# Nanobody design against a Psychrosphaera DUF3016 protein

The target is a DUF3016 domain-containing protein from an unclassified Psychrosphaera, possibly just one domain of it. The binding site spans several strands and adjoining loops and helices.

Target sequence: MKLGLLIIFFLTLPTAAYFDENAKNVNVTWHQPAKYTDVRGTNESKARFQKRVFNQLEKHIVKLAASLPKDIQLDMTITDVNLAGDVQFNFSMNREIRIVKSIYWPKIAFDFKITQSDKLLDQGSVVIKDMSFMHRGGLLRSSSDSFKYDKRLLTNWFNNELQQKVTNFGKINSAVMSE

Starting nanobody (126 residues, numbered sequentially): QVQLQESGGGLVQAGGSLRLSCAASGSTVKYGPFGWYRQAPGKEREFVAGINWTGWTNYADSVKGRFTISRDNAKNTVYLQMNSLKPEDTAVYYCAVKLRKVIDIDSNTNTGNLYWGQGTQVTVSS

Co-folded model of the target and the binder:
Amino acid sequence: MKLGLLIIFFLTLPTAAYFDENAKNVNVTWHQPAKYTDVRGTNESKARFQKRVFNQLEKHIVKLAASLPKDIQLDMTITDVNLAGDVQFNFSMNREIRIVKSIYWPKIAFDFKITQSDKLLDQGSVVIKDMSFMHRGGLLRSSSDSFKYDKRLLTNWFNNELQQKVTNFGKINSAVMSE
Amino acid sequence: QVQLQESGGGLVQAGGSLRLSCAASGSTVKYGPFGWYRQAPGKEREFVAGINWTGWTNYADSVKGRFTISRDNAKNTVYLQMNSLKPEDTAVYYCAVKLRKVIDIDSNTNTGNLYWGQGTQVTVSS
């Protein structure tokens, strides 16, 4: 068989292998994004901004899911995004800017399903928020990532809720369901 | 205050059909996934079918292809269409729901507890 020909096409996708294919244990769906509470840009088209936000958040979710056991599948359907801050008209600059203040906390809503080898471990609907997002210590305030607070929401849910469910998967089917 | 009201159970001959309904009280916004469970005499309660808020469904292997779960979010109502019924489907069928969980990083105000209906008897005679 022609061994030299089959390599060419696979080598043209190094970016996909970089962030994706070893972590295909998560699937993210964006449900009716036109209805989201706040995914609004200031200096670019709404479509371009939303695409950038969803790409950034999805990449972060894929990165978080890479630490899950290989037989665990996470499915997420995002139903609302409310980015940290609020877009307001700035009279001094005569343009809109996103104002980040403690009263404009981030929120993300989604459905999730966790399966292991096609067996349902858990499912639910959640709203995650961080009302104290500007009062936490650490290095996050100095980060240049525009979506750092929104990504921290996902990181917190992953570490404090999802990982606990996966660790206790046998107990979830019995105790939680009978209550 | 979660109240679930099942209806539609009864006696049916093997090969027949029944449609169960479960109406949940209150606002549609607070409910996450619904499920149907069943318990035969002397057996543990088992999962039958589930449906999340956005419409994804899951089924136990024993009912796949015969049972269909659906929901009407506007009415807070979930349905179980049961076709090709067998005597081993005889059980009390329970509706269950999880509340939508609201999580602030500093506090968790909801544990995601399952709430249960009273059950409805389904009897399949051979």
């Amino acid at each position: 068989m022609k061994l030299g020909l089959l390599i060419i096409f696979f080598l043209t996708l190094p970016t996909a292998a970089y962030f994706d294919e070893n972590a295909k244990n998560v699937n993210v769906t964006w449900h009716q994004p036109a209805k989201y509470t706040d995914v609004r840009g200031t200096n670019e088209s709404k479509a371009r901004f939303q695409k950038r936000v969803f790409n950034q958040l999805e990449k972060h979710i894929v990165k978080l899911a890479a630490s899950l056991p290989k037989d665990i599948q996470l499915d997420m359907t995002i139903t609302d995004v409310n980015l940290a801050g609020d877009v307001q008209f700035n009279f001094s600059m005569n343009r809109e800017i996103r104002i980040v203040k403690s009263i404009y906390w981030p929120k993300i809503a989604f459905d999730f399903k966790i399966t292991q080898s096609d067996k349902l471990l858990d499912q639910g609907s959640v709203v995650i928020k961080d009302m104290s997002f500007m009062h936490r210590g650490g290095l996050l305030r100095s980060s240049s990532d525009s979506f750092k607070y929104d990504k921290r929401l996902l990181t917190n849910w992953f570490n404090n809720e999802l990982q606990q469910k996966v660790t206790n998967f046998g107990k979830i089917n019995s105790a939680v369901m009978s209550e | 205050q979660v109240q679930l009201q099942e209806s539609g159970g009864g006696l049916v001959q093997a090969g027949g059909s029944l449609r169960l309904s479960c109406a949940a009280s209150g606002s549609t916004v607070k409910y996450g996934p619904f499920g149907w469970y069943r318990q035969a005499p002397g057996k543990e309660r088992e999962f039958v079918a589930g449906i999340n808020w956005t419409g994804w469904t899951n089924y136990a292997d024993s009912v796949k292809g015969r049972f269909t779960i659906s929901r009407d979010n506007a009415k807070n109502t979930v349905y179980l269409q049961m076709n090709s019924l067998k005597p081993e489907d005889t059980a009390v069928y329970y509706c269950a729901v999880k509340l939508r969980k609201v999580i602030d990083i500093d506090s968790n105000t909801n544990t995601g507890n399952l709430y249960w209906g009273q059950g409805t008897q389904v009897t399949v005679s051979s």

The nanobody's CDR2 lies over the target's Thr77, Thr79 and Asp111, while CDR3 pairs backbone to backbone with the strand from Ser125 to Lys129. Each candidate carries one or more nanobody swaps and is compared with the reference, the best design up to that point. All structures here, and all gains, losses and ties, are computed estimates rather than measurements.

## N52L + W53F

In CDR2, Asn52 rests against the target's Asp111 and Trp53 against its Thr79. Predicted affinity rises sharply, and this candidate becomes the reference.

Leu52 keeps Asp111 and also reaches the target's Gln123, Gly124 and Val176. Phe53 keeps Thr79, adds the target's His31 and makes a backbone hydrogen bond to Asp111. Broader nonpolar packing probably outweighs the loss of a salt bridge from the nanobody's Lys98 to Asp122, though neither swap can be credited alone.

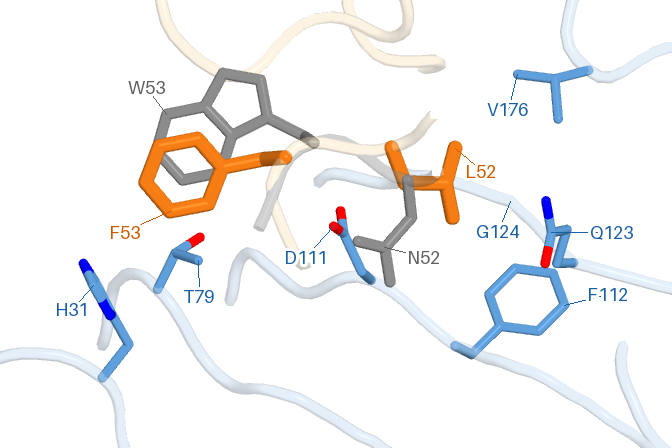
N52L + W53F, with old side chains in gray, new ones in orange and target residues, including His31, Thr79, Asp111 and Gln123, in blue. In every panel, a dashed line is a polar contact in that particular model; the text counts only contacts that most of the models share.

## K101F

Lys101 in CDR3 forms backbone hydrogen bonds with the target's Ser125 and Val127 and lies against Val126. The candidate comes out far behind in the prediction.

No reliable pose emerges. A rigid, uncharged ring may be a poor substitute for a flexible lysine that, in the starting design, reaches the target's Glu161.

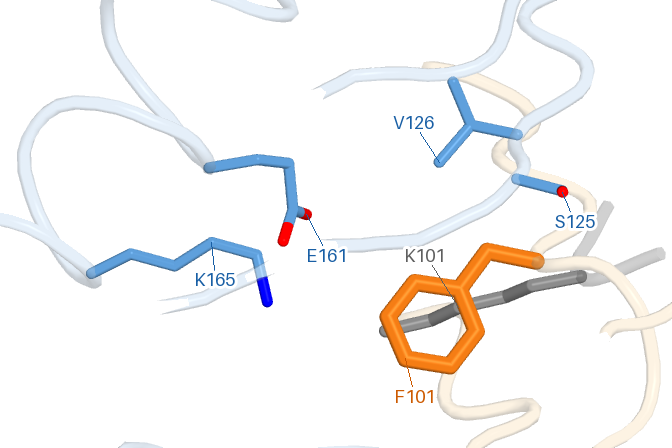
K101F beside the target's Ser125, Val126, Glu161 and Lys165.

## F34S + T54S

Phe34 in CDR1 only grazes the target's Met177, while Thr54 in CDR2 touches Thr77 and Asp111 and hydrogen-bonds to the latter. Predicted affinity falls steeply.

Ser54 keeps the hydrogen bonds and Ser34 remains peripheral, but the nanobody's Tyr31, Leu52 and Phe53 each lose a contact. Phe34 may support these loops from within the nanobody, although this pair alone cannot show which swap is responsible.

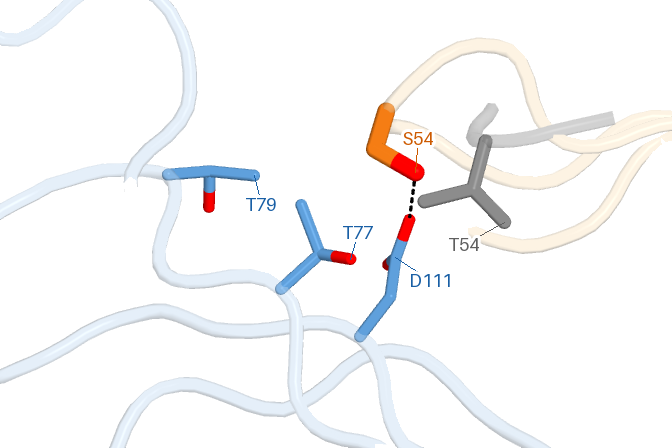
T54S with the target's Thr77, Thr79 and Asp111.

## K98Y

Lys98 in CDR3 now only brushes the target's Met177, Ser178 and Glu179. With tyrosine there, predicted affinity decreases greatly.

Tyr98 hardly meets Glu179, and the small contact changes elsewhere do not explain the loss. Lysine may matter for loop shape or for attraction to nearby acidic groups.

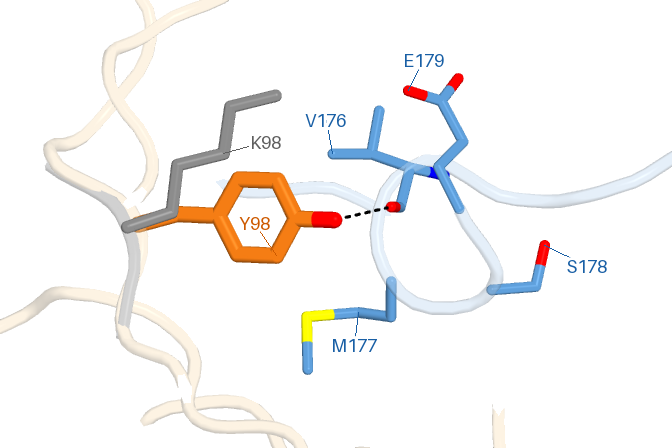
K98Y near the target's Val176, Met177, Ser178 and Glu179.

## P33F + I103L + D104E + I105F

Pro33 in CDR1 touches the target's Ser125 and Val176. In CDR3, Ile103 contacts the target's Val126, Ile128 and Glu161; Asp104 its Lys129 and Met131; and Ile105 its Asp130, Arg136, Leu153 and Asn156. Together these swaps finish far behind in the prediction.

The backbone pairing survives, but Leu103 loses the target's Val126 and Phe105 trades Leu153 for Arg152. Glu104 keeps a negative charge near the target's Asp130, and Phe33 moves onto Gln123 and Met177. The isoleucines, whose branching suits strands, may fit better, but no swap is isolated.

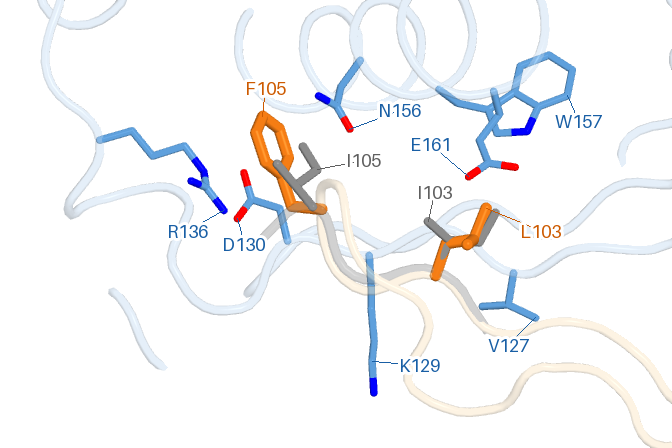
I103L and I105F with the target's Val127, Lys129, Arg136, Asn156 and Glu161.

## L52Y + R100T + K101R + L114S

Leu52 sits among the target's Asp111, Gln123, Gly124 and Val176. Arg100 in CDR3 forms a salt bridge with the target's Asp111, hydrogen-bonds to Thr79 and Ser125, and touches Ala109, Phe110 and Val127. Lys101 pairs with the target strand, and Leu114 meets its Met177. Predicted affinity falls a long way.

The model finds no dependable pose. Threonine is probably too short to replace the arginine's interactions, but any of the four swaps could contribute.

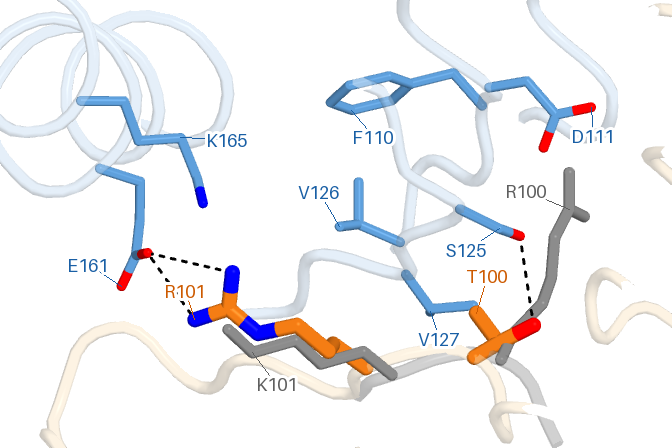
R100T and K101R near the target's Asp111, Ser125, Val127 and Glu161.

## R100P

Arg100 stretches across the target's strands to Thr79, Asp111, Ser125 and Val127. Proline comes out behind in the prediction.

Pro100 touches only the target's Ser125 and Val126, and the neighbouring Lys101 loses its Val126 contact. The missing salt bridge and hydrogen bonds are a likely cause.

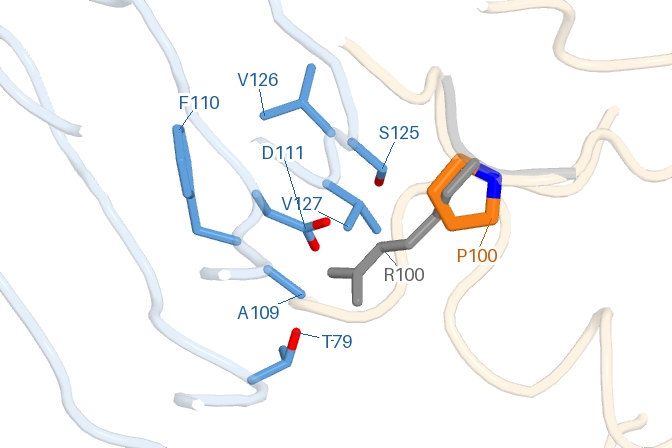
R100P with the target's Thr79, Asp111, Ser125, Val126 and Val127.

## R100P + D104R

Arg100 bridges to the target's Asp111, while Asp104 lies against Lys129 and Met131, close to the like-charged Asp130. The decrease in predicted affinity is large.

Pro100 behaves as before, and Arg104 retains the target's Lys129 and Met131, but the nanobody's Ile105 loses Arg136. Since R100P alone costs less, D104R seems to add a penalty, perhaps by placing a bulky positive group beside the target's Lys129.

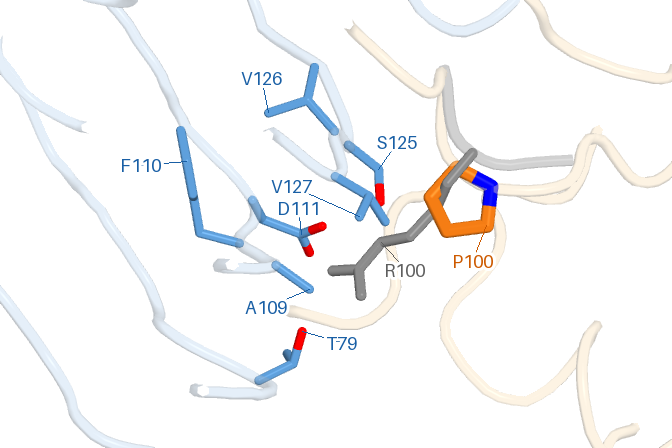
R100P amid the target's Thr79, Ala109, Asp111 and Ser125.

## F53Y + T54N + T57Y + L114K

Phe53 touches the target's His31 and Thr79, Thr54 hydrogen-bonds to Asp111, the backbone of Thr57 bonds to Gln123, and Leu114 rests on Met177. Predicted affinity is essentially unchanged, so the reference stays.

Tyr53, Asn54 and Lys114 add hydrogen bonds to the target's His31, Thr77 and Met177 backbone respectively, and Tyr57 keeps its backbone bond. Against that, two bonds to Asp111 disappear, and the nanobody's Lys101 sits near the target's positive Lys165. Gains and losses may cancel.

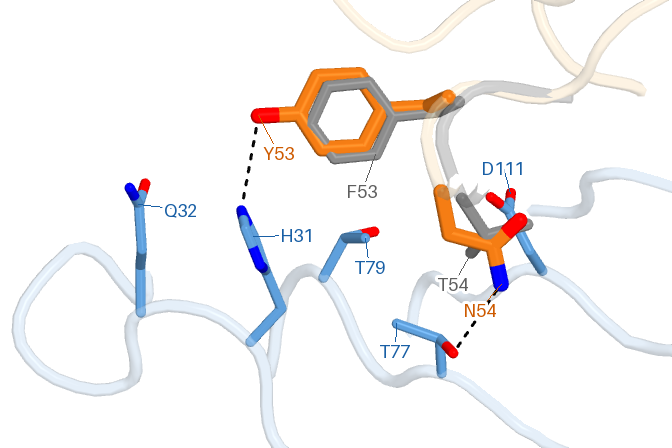
F53Y and T54N with the target's His31, Thr77, Thr79 and Asp111.

## R100H

Arg100 supplies a salt bridge to the target's Asp111 and hydrogen bonds to Thr79 and Ser125. Histidine leaves the candidate far behind in the prediction.

His100 still lies against the target's Ser125 and Val127 but makes none of those polar links. As with proline, lost reach and charge probably matter, though the contacts do not explain why histidine fares worse.

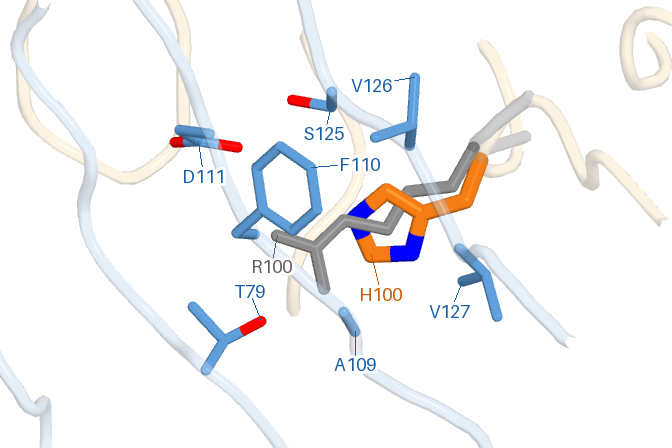
R100H with the target's Thr79, Asp111, Ser125 and Val127.

## T54S

Thr54 contacts the target's Thr77 and bonds to Asp111 through both backbone and side chain. Predicted affinity increases, making this candidate the reference.

Ser54 preserves all of this and adds a hydrogen bond to the target's Thr77. Dropping the methyl group may let the hydroxyl orient more freely. The result also points to F34S as the likely liability in F34S + T54S.

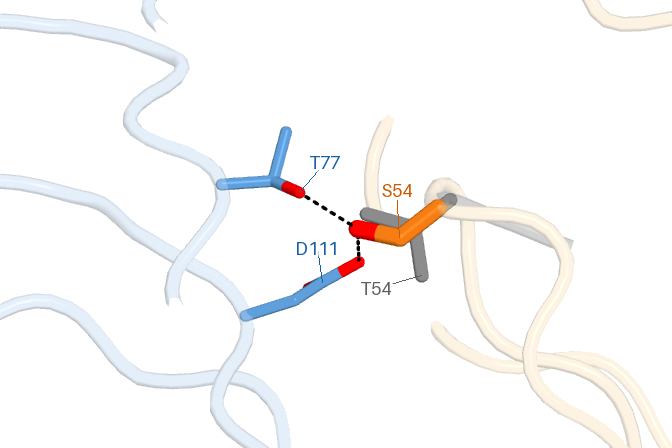
T54S beside the target's Thr77 and Asp111.

## Y31A + F53I + I105T + D106N

The nanobody's Tyr31 and Phe53 both touch the target's Thr79, with Phe53 also meeting His31. Ile105 nestles among the target's Asp130, Arg136, Leu153 and Asn156, and Asp106 forms a salt bridge with Arg136 while lying near Asp130. Predicted affinity falls heavily.

Ala31 has no lasting contact, Thr105 keeps only the target's Asn156 and the backbone bond to Lys129, and Asn106 loses the salt bridge. Ile53 retains its predecessor's partners. Reduced packing at 31 and 105 is a plausible cause, though the swaps are not separated.

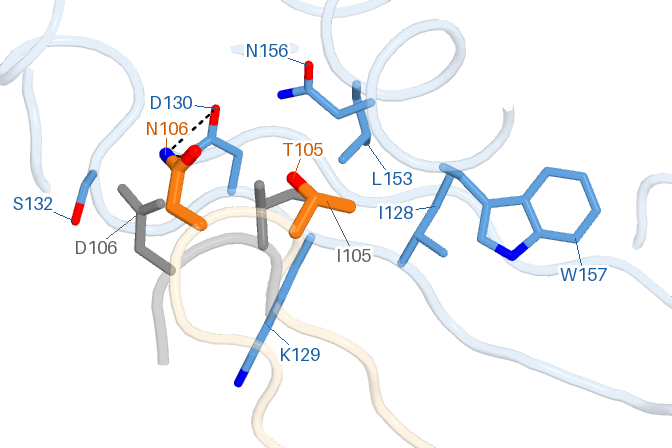
I105T and D106N near the target's Lys129, Asp130, Leu153 and Asn156.

## P33S + W56F + D104N + D106G

Pro33 touches the target's Ser125, and Trp56 in CDR2 covers Asp75, Met76, Asp111, Phe112 and Lys113. Asp104 and Asp106 both sit near the target's Asp130, with Asp106 bridging to Arg136. The candidate comes out ahead in the prediction and becomes the reference.

Phe56 keeps every partner except Met76, Asn104 still holds the target's Lys129 and Met131, and Ser33 and Gly106 make little contact. The nanobody's Ile105 gains a backbone bond to Arg136 and Lys101 regains its salt bridge to Glu161, while Ser54 and Arg100 lose their bonds to Thr77 and Thr79. Relieving repulsion from Asp130 may outweigh the lost Arg136 salt bridge, but the gain belongs to the whole set.

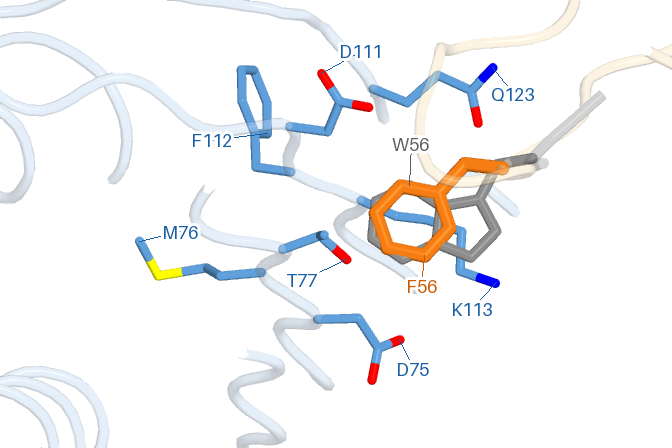
W56F with the target's Asp75, Met76, Asp111, Phe112 and Lys113.

## I103R

Ile103 pairs with the backbone of the target's Val127 and Lys129, and its side chain rests on Ile128 and Glu161. Arginine brings a large fall in predicted affinity.

Arg103 gains a salt bridge to the target's Glu161 and a hydrogen bond to Asn156, yet loses Ile128. The pose shifts, taking the nanobody's Tyr31 and Phe53 off Thr79. The new polar links apparently cannot replace a compact hydrophobic fit.

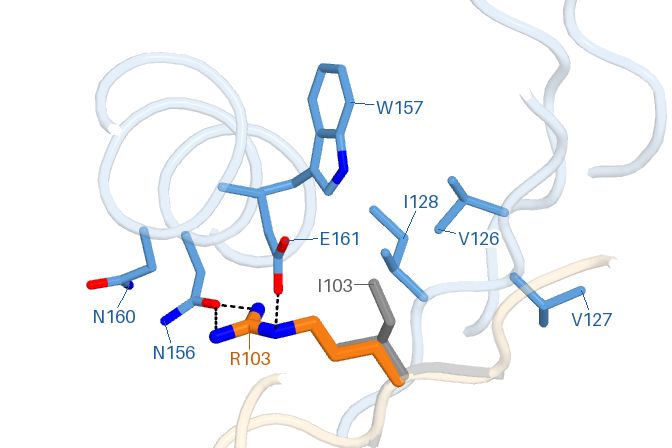
I103R among the target's Val127, Ile128, Asn156 and Glu161.

## S33T + K101E

Ser33 only skims the target's Ser125, while Lys101 pairs with Ser125 and Val127 and forms a salt bridge with Glu161. The pair ends up far behind in the prediction.

In a shifted pose, Thr33 hydrogen-bonds to the target's Ser125, and Glu101 gives up the backbone pairing and bridges to Lys129 instead. Repulsion from Glu161 plausibly displaces the loop, though S33T may contribute.

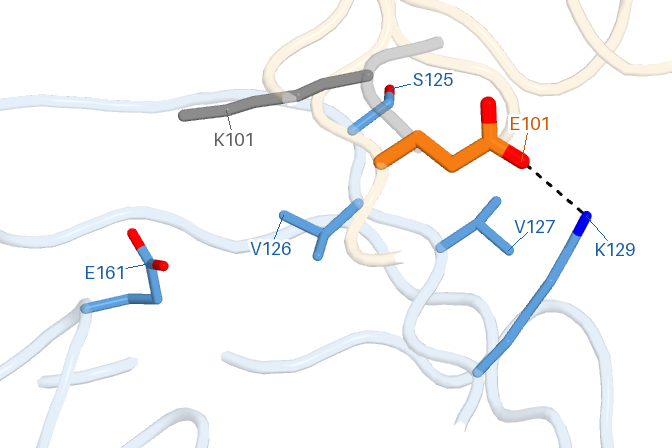
K101E with the target's Ser125, Val127, Lys129 and Glu161.

## The resulting design

The best design carries P33S + N52L + W53F + T54S + W56F + D104N + D106G. Its predicted affinity is far above that of the starting nanobody, and its interface is modelled with confidence.

Final sequence: QVQLQESGGGLVQAGGSLRLSCAASGSTVKYGSFGWYRQAPGKEREFVAGILFSGFTNYADSVKGRFTISRDNAKNTVYLQMNSLKPEDTAVYYCAVKLRKVINIGSNTNTGNLYWGQGTQVTVSS

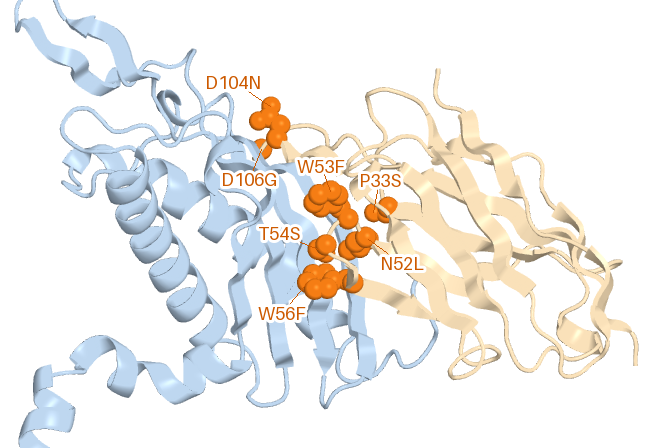
The final complex, with the target in pale blue, the nanobody in pale orange and side chains that differ from the start as orange spheres.

## What this target wants

The predictions favor a CDR3 that pairs with the target's Ser125 to Lys129 strand through nanobody positions 101, 103 and 105. They prefer lysine at 101, facing the target's Glu161, and isoleucine at 103 and 105, against its Ile128 and Leu153. Arginine is the best residue tried at 100, although its polar contacts vary between models. Neutral residues at 104 and 106 appear to suit the area around the target's Asp130, on evidence from combined swaps.

In CDR2, the predictions favor leucine at 52, phenylalanine at 53 and 56, and serine at 54, together covering the target's His31, Thr77, Thr79 and Asp111. Among these, only the serine is tested alone.

They disfavor an aromatic or acidic residue at 101, arginine at 103 or 104, and combinations that shrink the nanobody's Tyr31 and Ile105. Its Phe34 and Lys98 also look worth keeping, despite scarcely touching the target.